# Minibinder design against bacterial 3-dehydroquinate dehydratase

The target was a bacterial 3-dehydroquinate dehydratase.

Target sequence: MAEIDKLLQQEARSLSCQVVTLQSNHEGVLVDAIQAARTQHQGILINAGAYTHTSVALRDALAAVALPVVEVHLSNIYQREPFRHHSFIAPVAVGQISGFGAESYRLGLLALVHTLKTGARAN

Starting binder sequence: DPYDGGTRIVFEYDNGLYFEARFSADLESIFINVEADDPTDADIELVENLIKAVIRIFAERRAQ

Backbone model:
Amino acid sequence: MAEIDKLLQQEARSLSCQVVTLQSNHEGVLVDAIQAARTQHQGILINAGAYTHTSVALRDALAAVALPVVEVHLSNIYQREPFRHHSFIAPVAVGQISGFGAESYRLGLLALVHTLKTGARAN
Amino acid sequence: DPYDGGTRIVFEYDNGLYFEARFSADLESIFINVEADDPTDADIELVENLIKAVIRIFAERRAQ
Repeated sequence: MAEIDKLLQQEARSLSCQVVTLQSNHEGVLVDAIQAARTQHQGILINAGAYTHTSVALRDALAAVALPVVEVHLSNIYQREPFRHHSFIAPVAVGQISGFGAESYRLGLLALVHTLKTGARAN
Repeated sequence: DPYDGGTRIVFEYDNGLYFEARFSADLESIFINVEADDPTDADIELVENLIKAVIRIFAERRAQ
């Protein structure tokens, strides 16, 4: 986590943007953070872990705040259990990055900044 | 449908910009697909940065 935070801060400097990170194992904390982002942030880069495959609450919160969202995973979720092939986050995200390790976050931030710069949204 | 070698990046924007990249499982090849309908300078910049990053990551993994 600290290594990913460092990578994101370095990339944010290169992109002239600011990044605030939050990690929690608690679904409710993540929902609250997403809701707070509506007034505090311009976009969301999310790795929801196993909640990716189970959480209607996260999907609904992301849809409600209507900020640009990029979904990331460290590992290739498509080589794992079949239930991991479905993402509740993907329908509200501009894209998904999986299997690039920590670079998934760097690539995700690039895509998120593009969305903010252009106003382009998920199709 | 065939899966790739453990990596996947897919972006699809409502302005017609599409980017996809995957590494082969044996790390011998990269698949990259870019589609754009009348891309802006910002679209081109994103695609260039994504391609450079994907190629750099591929090279780093092969060197391990």

Every structure and effect described here was computed by a prediction model rather than measured.

Trial 1. G6F, L17D and L50I changed a loop, the second strand and the helix of the starting binder. That design, the first reference, had no reliable placement on the target, so the old residues had no assignable contacts. As a result of these changes, predicted affinity decreased. The variant was not placed reliably either, leaving no structural explanation.

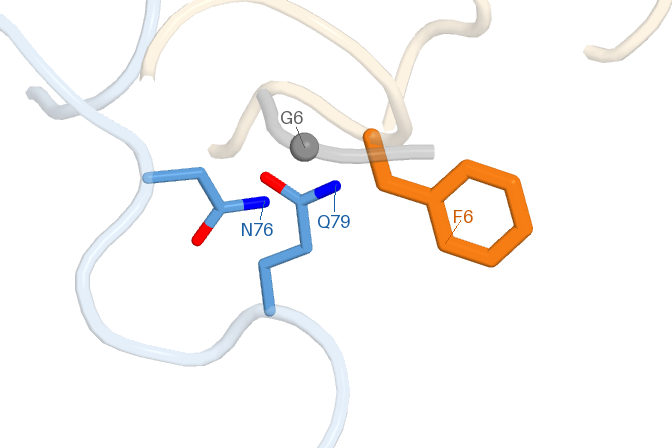
G6F near target N76 and Q79, with old side chains in gray, new ones in orange and target residues in blue. In every panel, a dashed line is a polar contact in that particular model; the text goes by what most predictions agree on, which may be fewer bonds.

Trial 2. F11L and Y13L replaced two aromatic residues in the binder's first strand, neither with known contacts. The variant brought no real gain or loss in predicted binding. Its position on the target remained uncertain, so the trial said little about either site, and the reference stayed.

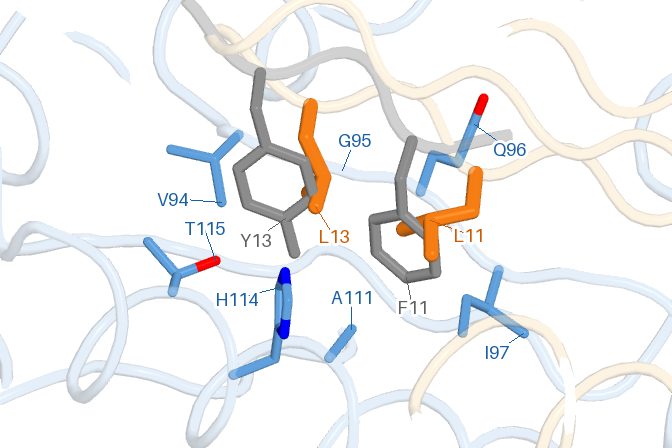
F11L and Y13L with target V94, G95, I97, A111 and H114.

Trial 3. Y13R put a long, positive side chain in place of the same tyrosine. Modelling it suggested poorer binding to the target. Again there was no dependable complex to explain the result, and the change was dropped.

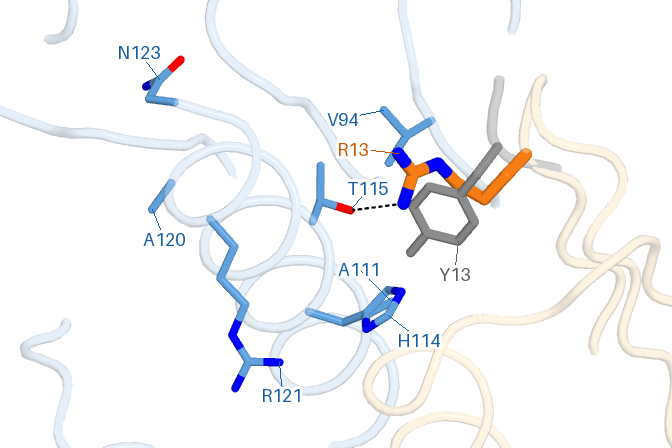
Y13R with target V94, A111, H114 and A120.

Trial 4. R8W changed the binder's first strand and S29D a loop, where contacts were still undefined. The pair left the design a stronger predicted binder, and it became the reference. A clear binding mode now emerged: W8 lay against target Y78 and S98 and formed a backbone hydrogen bond with S98, while D29 had no consistent partner. The indole may have helped seat the binder's strand beside the target's, but the two changes were not tested separately.

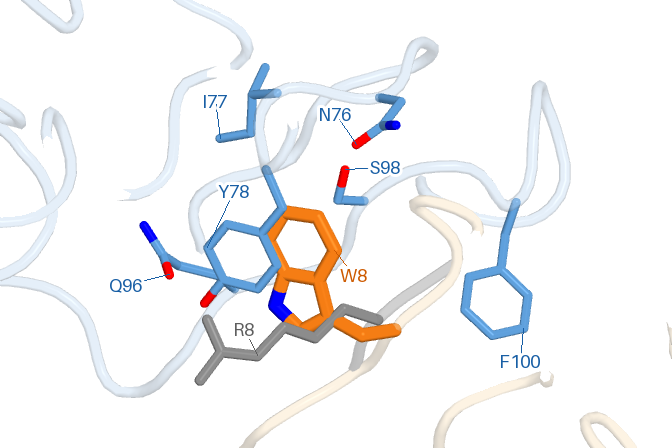
R8W with target N76, Y78, Q96 and S98.

Trial 5. W8R removed the ring that lay against target Y78 and S98, and N49A shortened a helix residue that grazed target L110. With these changes, predicted affinity roughly held, and the reference was retained. R8 kept the backbone bond to S98 without the packing, and A49 made no lasting contact. Binder T7 lost its hydrogen bond to target G99, and binder V54 its contact with F100. Tryptophan was apparently not essential for the strands to pair.

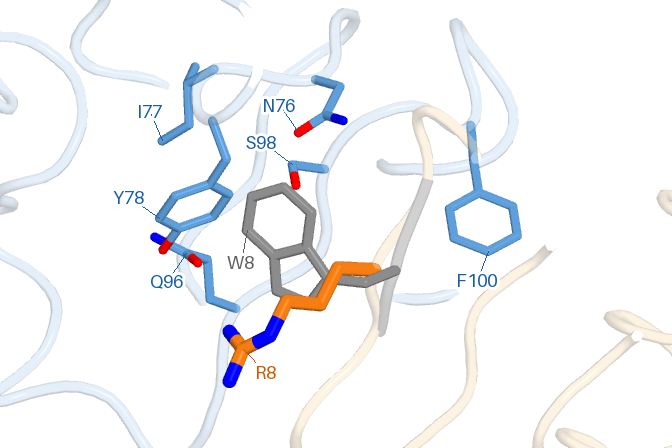
W8R with target N76, Y78, Q96 and S98.

Trial 6. D14N changed a binder loop residue that hydrogen-bonded to the backbone of target R121 and rested against R121 and N123. V54E changed a helix residue that touched target F100. The variant was dropped, with far worse predicted binding and no reliable placement. Putting a charge against a phenyl ring was a plausible cause, though neutralizing D14 beside an arginine could also have mattered.

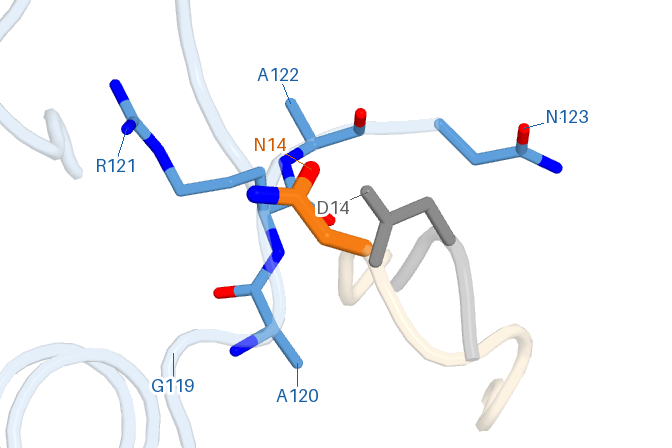
D14N near target A120, R121 and N123, with the variant superimposed on the earlier design's pose.

Trial 7. A42E lengthened a binder helix residue that only brushed target H114 and T118. Modelling suggested essentially unchanged binding, so the change was not adopted. E42 leaned against T118, but a contact at the rim of the interface probably offered little to a charged side chain already well served by water.

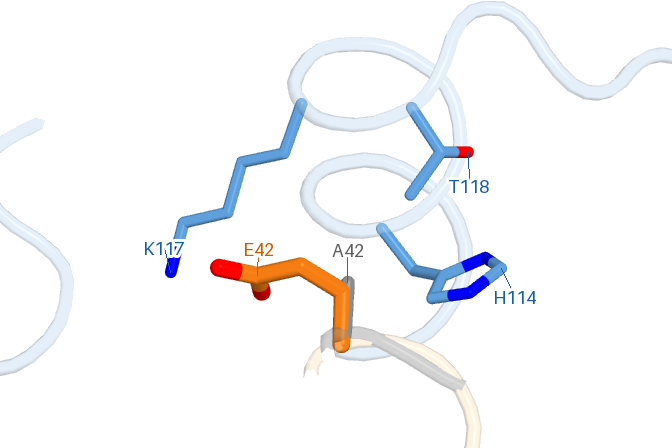
A42E with target H114, K117 and T118.

Trial 8. G6P, F11H and E12K were made together. Binder G6 lightly touched target N76, S98 and G99, and F11 sat against V70, V94, G95, I97 and A111. E12 made backbone bonds with target V94 and N123, with further bonding and packing at N123. The changes left a far weaker predicted binder without a credible pose, and were discarded. Any could have contributed: proline restricts the backbone, histidine brings polarity to a nonpolar patch, and lysine reverses a charge.

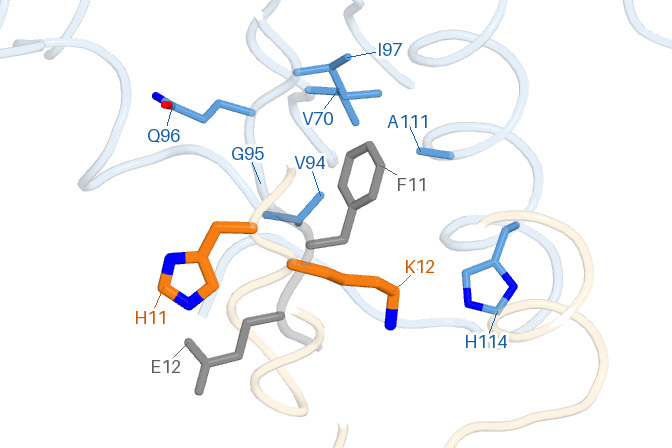
F11H and E12K with target V70, V94, G95, I97 and A111.

Trial 9. T7V, Y13D and V54I changed three binder contacts. T7 hydrogen-bonded to the backbone of target G99 and touched G99 and F100, the latter shared with V54. Y13 lay against target V94, H114 and A120 and hydrogen-bonded to the A111 backbone. As a result of the changes, predicted affinity fell sharply, and they were rejected. The complex was no longer well defined. Valine lacks threonine's hydroxyl and aspartate cannot fill a tyrosine's space, so two anchors may have gone at once.

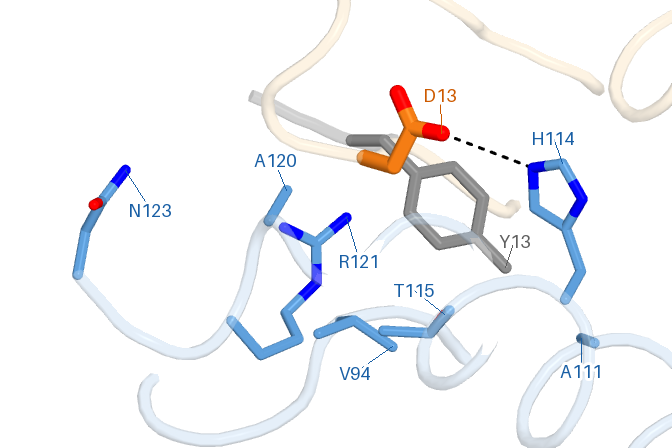
Y13D with target V94, A111, H114 and A120.

Trial 10. D14Y replaced the binder aspartate that engaged target R121 and N123, and F23W enlarged a second-strand residue resting on target F100. The variant was set aside, as it was predicted to bind worse. It had no dependable pose. Both new rings may have been too bulky, or the aspartate's hydrogen bonding may have been missed.

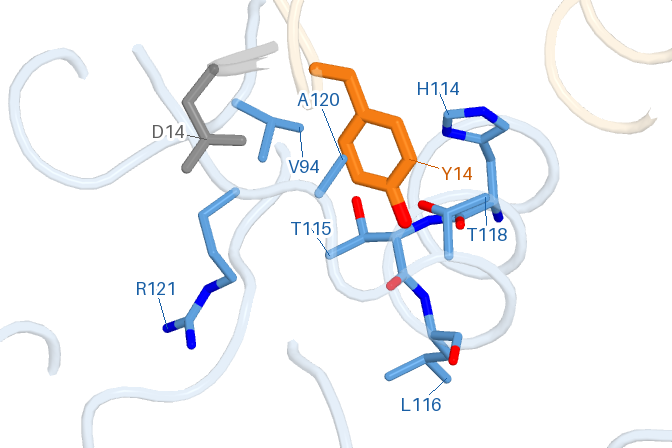
D14Y near target H114, T118, A120 and R121, with the variant superimposed on the earlier design's pose.

Trial 11. I9V trimmed one methyl group from a first-strand residue that contacted target I97, F100 and L107. Modelling suggested better binding, and this variant became the reference. V9 kept I97 and F100 but no longer reached L107. The backbone of binder G6 gained a hydrogen bond to target S98, and binder N49 and L50 settled against L110, while W8 lost Y78. The benefit may have come from a small resettling of the binder more than from valine's own contacts.

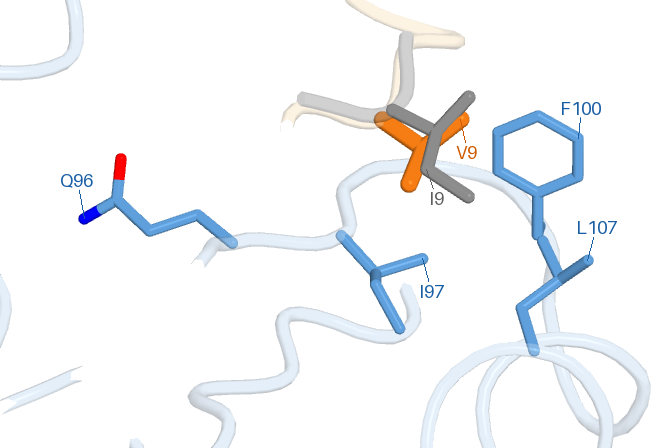
I9V with target Q96, I97, F100 and L107.

Trial 12. D1R, E12T and L46Q were combined. Binder D1 had no regular partner, E12 bonded with target V94 and N123, and helix residue L46 lay against target L110 and H114. The changes left a much weaker predicted binder and were not kept. It adopted a different pose, in which none of the three new residues held a contact. A polar glutamine probably suited the leucine's nonpolar site poorly, although its effect was not isolated.

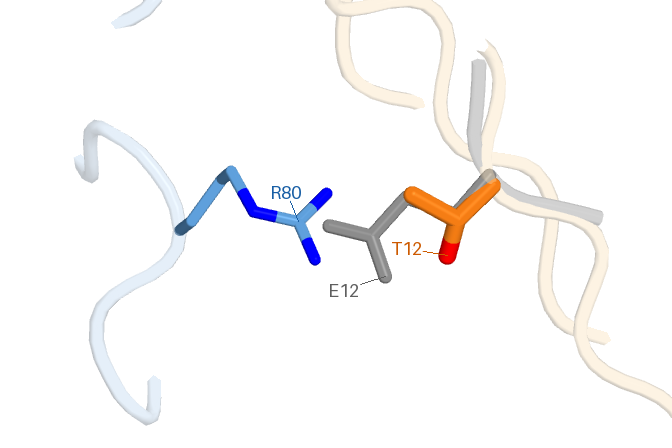
E12T and target R80, with the earlier binder superimposed on the variant's pose.

Trial 13. W8Y and F11L reduced two side chains in the binder's first strand. W8 touched target F83, Q96 and S98, and F11 touched V70, G95, I97, L107 and A111. With the pair, predicted affinity increased, giving a new reference. Y8 lay against Y78, Q96 and S98 and kept the backbone bond to S98. L11 touched only G95 and A111, and binder N49 lost target L110. Smaller side chains may have let the strands fit together more easily, but neither change could be credited alone.

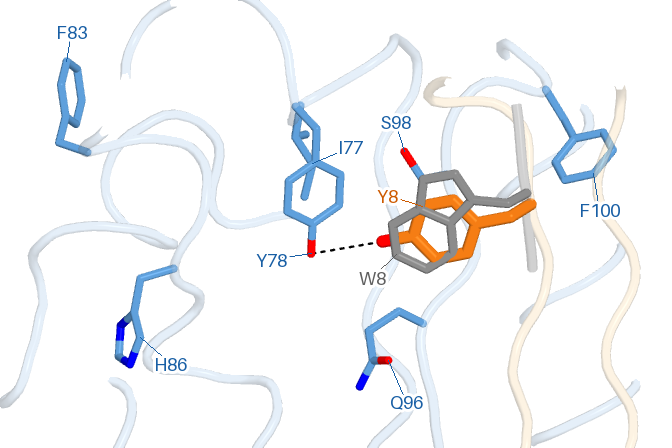
W8Y with target Y78, F83, Q96 and S98.

Trial 14. V9Q, D43G and V54I changed the binder's first strand and helix. V9 contacted target I97 and F100, D43 touched and hydrogen-bonded to H114, and V54 rested on F100. The variant was dropped for far worse predicted binding. The binder shifted to another pose, with no persistent contacts at these positions. Glutamine likely suited the hydrophobic patch badly, and glycine both lacks a bonding side chain and tends to loosen helices. The part played by V54I was unclear.

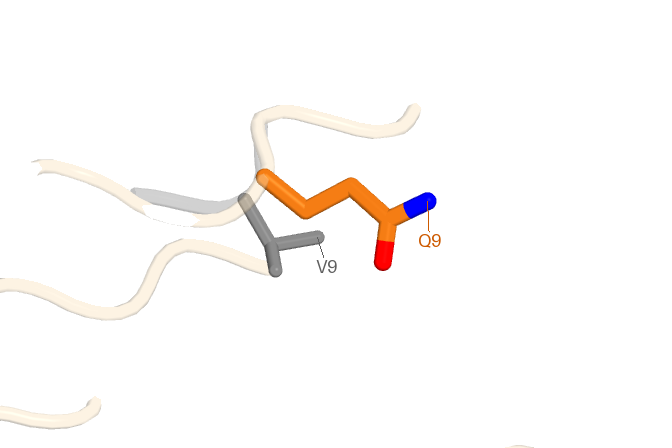
Close-up of V9Q, with the earlier binder superimposed on the variant's pose.

Trial 15. Y13F removed the hydroxyl from the binder tyrosine that bonded to the backbone of target A111 and lay against V94, H114 and A120. A42E again replaced the alanine skimming H114 and T118. Modelling suggested much poorer binding, and the reference stood. F13 touched V94, A111 and H114 without the hydrogen bond, and binder E12 lost its contacts with N123. E42 formed a salt bridge with target R121. Since A42E alone had been neutral on an earlier reference, the missing hydroxyl was the likelier cause.

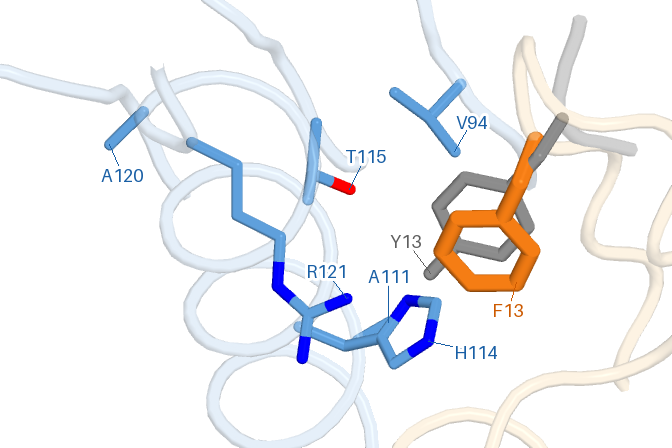
Y13F with target V94, A111, H114 and A120.

Trial 16. D4E, V9I and E12S were made together. Binder loop residue D4 had no stable contact, V9 touched target I97 and F100, and E12 bonded with V94 and N123 and lay against N123. The changes left a stronger predicted binder, which became the reference. E4 remained free, I9 had the same partners as valine, and S12 kept the hydrogen bonds without the packing. The backbones of binder G5 and G6 gained bonds to target Q79 and N76, respectively, while binder R61 lost its hold on F100. Better seating of the glycine loop may have helped. Isoleucine's return suggested that valine's earlier advantage depended on its surroundings.

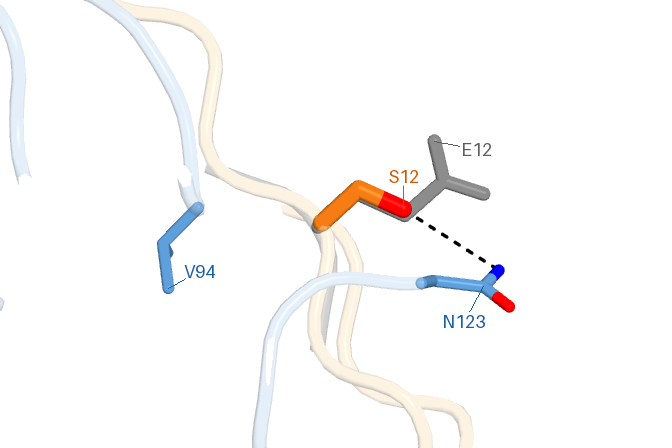
E12S with target V94 and N123.

Trial 17. L46A shortened the binder helix residue lying against target L110 and H114. As a result, predicted affinity decreased, and the leucine was kept. A46 reached only H114. Binder L50 picked up target L110, I57 picked up L107 and Y8 hydrogen-bonded to Q96, while V54 lost F100. The helix seemed to readjust without making up for the missing hydrophobic bulk.

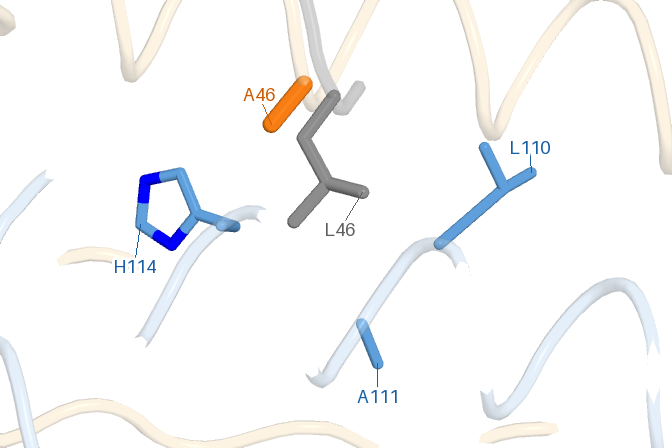
L46A with target L110, A111 and H114.

The best design was the reference from trial 16. It had a confidently modelled interface and far better predicted binding than the start, from which it differed by D4E, R8Y, F11L, E12S and S29D.

Final binder sequence: DPYEGGTYIVLSYDNGLYFEARFSADLEDIFINVEADDPTDADIELVENLIKAVIRIFAERRAQ

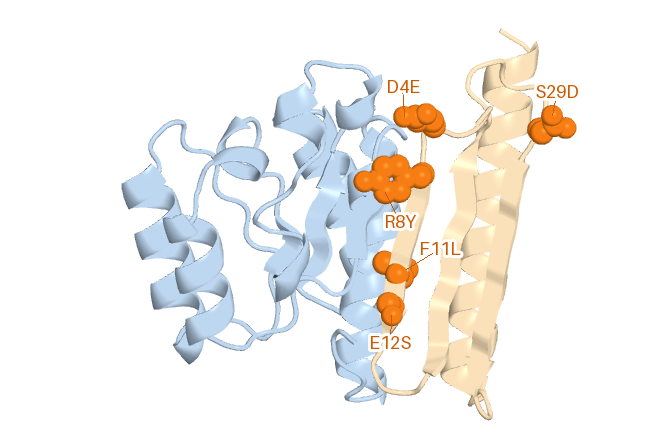
The final complex, with the target in pale blue, the binder in pale orange and side chains that differ from the start as orange spheres.

The predictions favored a binder whose first strand paired with the target's, through backbone bonds from binder Y8, V10 and S12 to target S98, Q96 and V94. Along that strand they favored tyrosine at position 8, although arginine was tolerated, isoleucine or valine at 9 against target I97 and F100, and leucine at 11 over G95 and A111. Position 13 appeared to need both tyrosine's ring and its hydroxyl, which reached the target's A111 backbone. On either side, binder G5, G6 and T7 bonded to target N76, Q79 and G99, while S12 and D14 held N123 and R121.

The rest of the modelled interface was largely hydrophobic. Binder F23, V54 and I57 surrounded target F100, and position 46 favored leucine over alanine against L110 and H114, with D43 hydrogen-bonding to H114 nearby. The predictions argued against polar or charged residues at binder positions 9, 11, 46 and 54, and against replacing T7, D14 or D43, though that evidence came from combined changes. Adding a rim contact at position 42 brought no predicted benefit.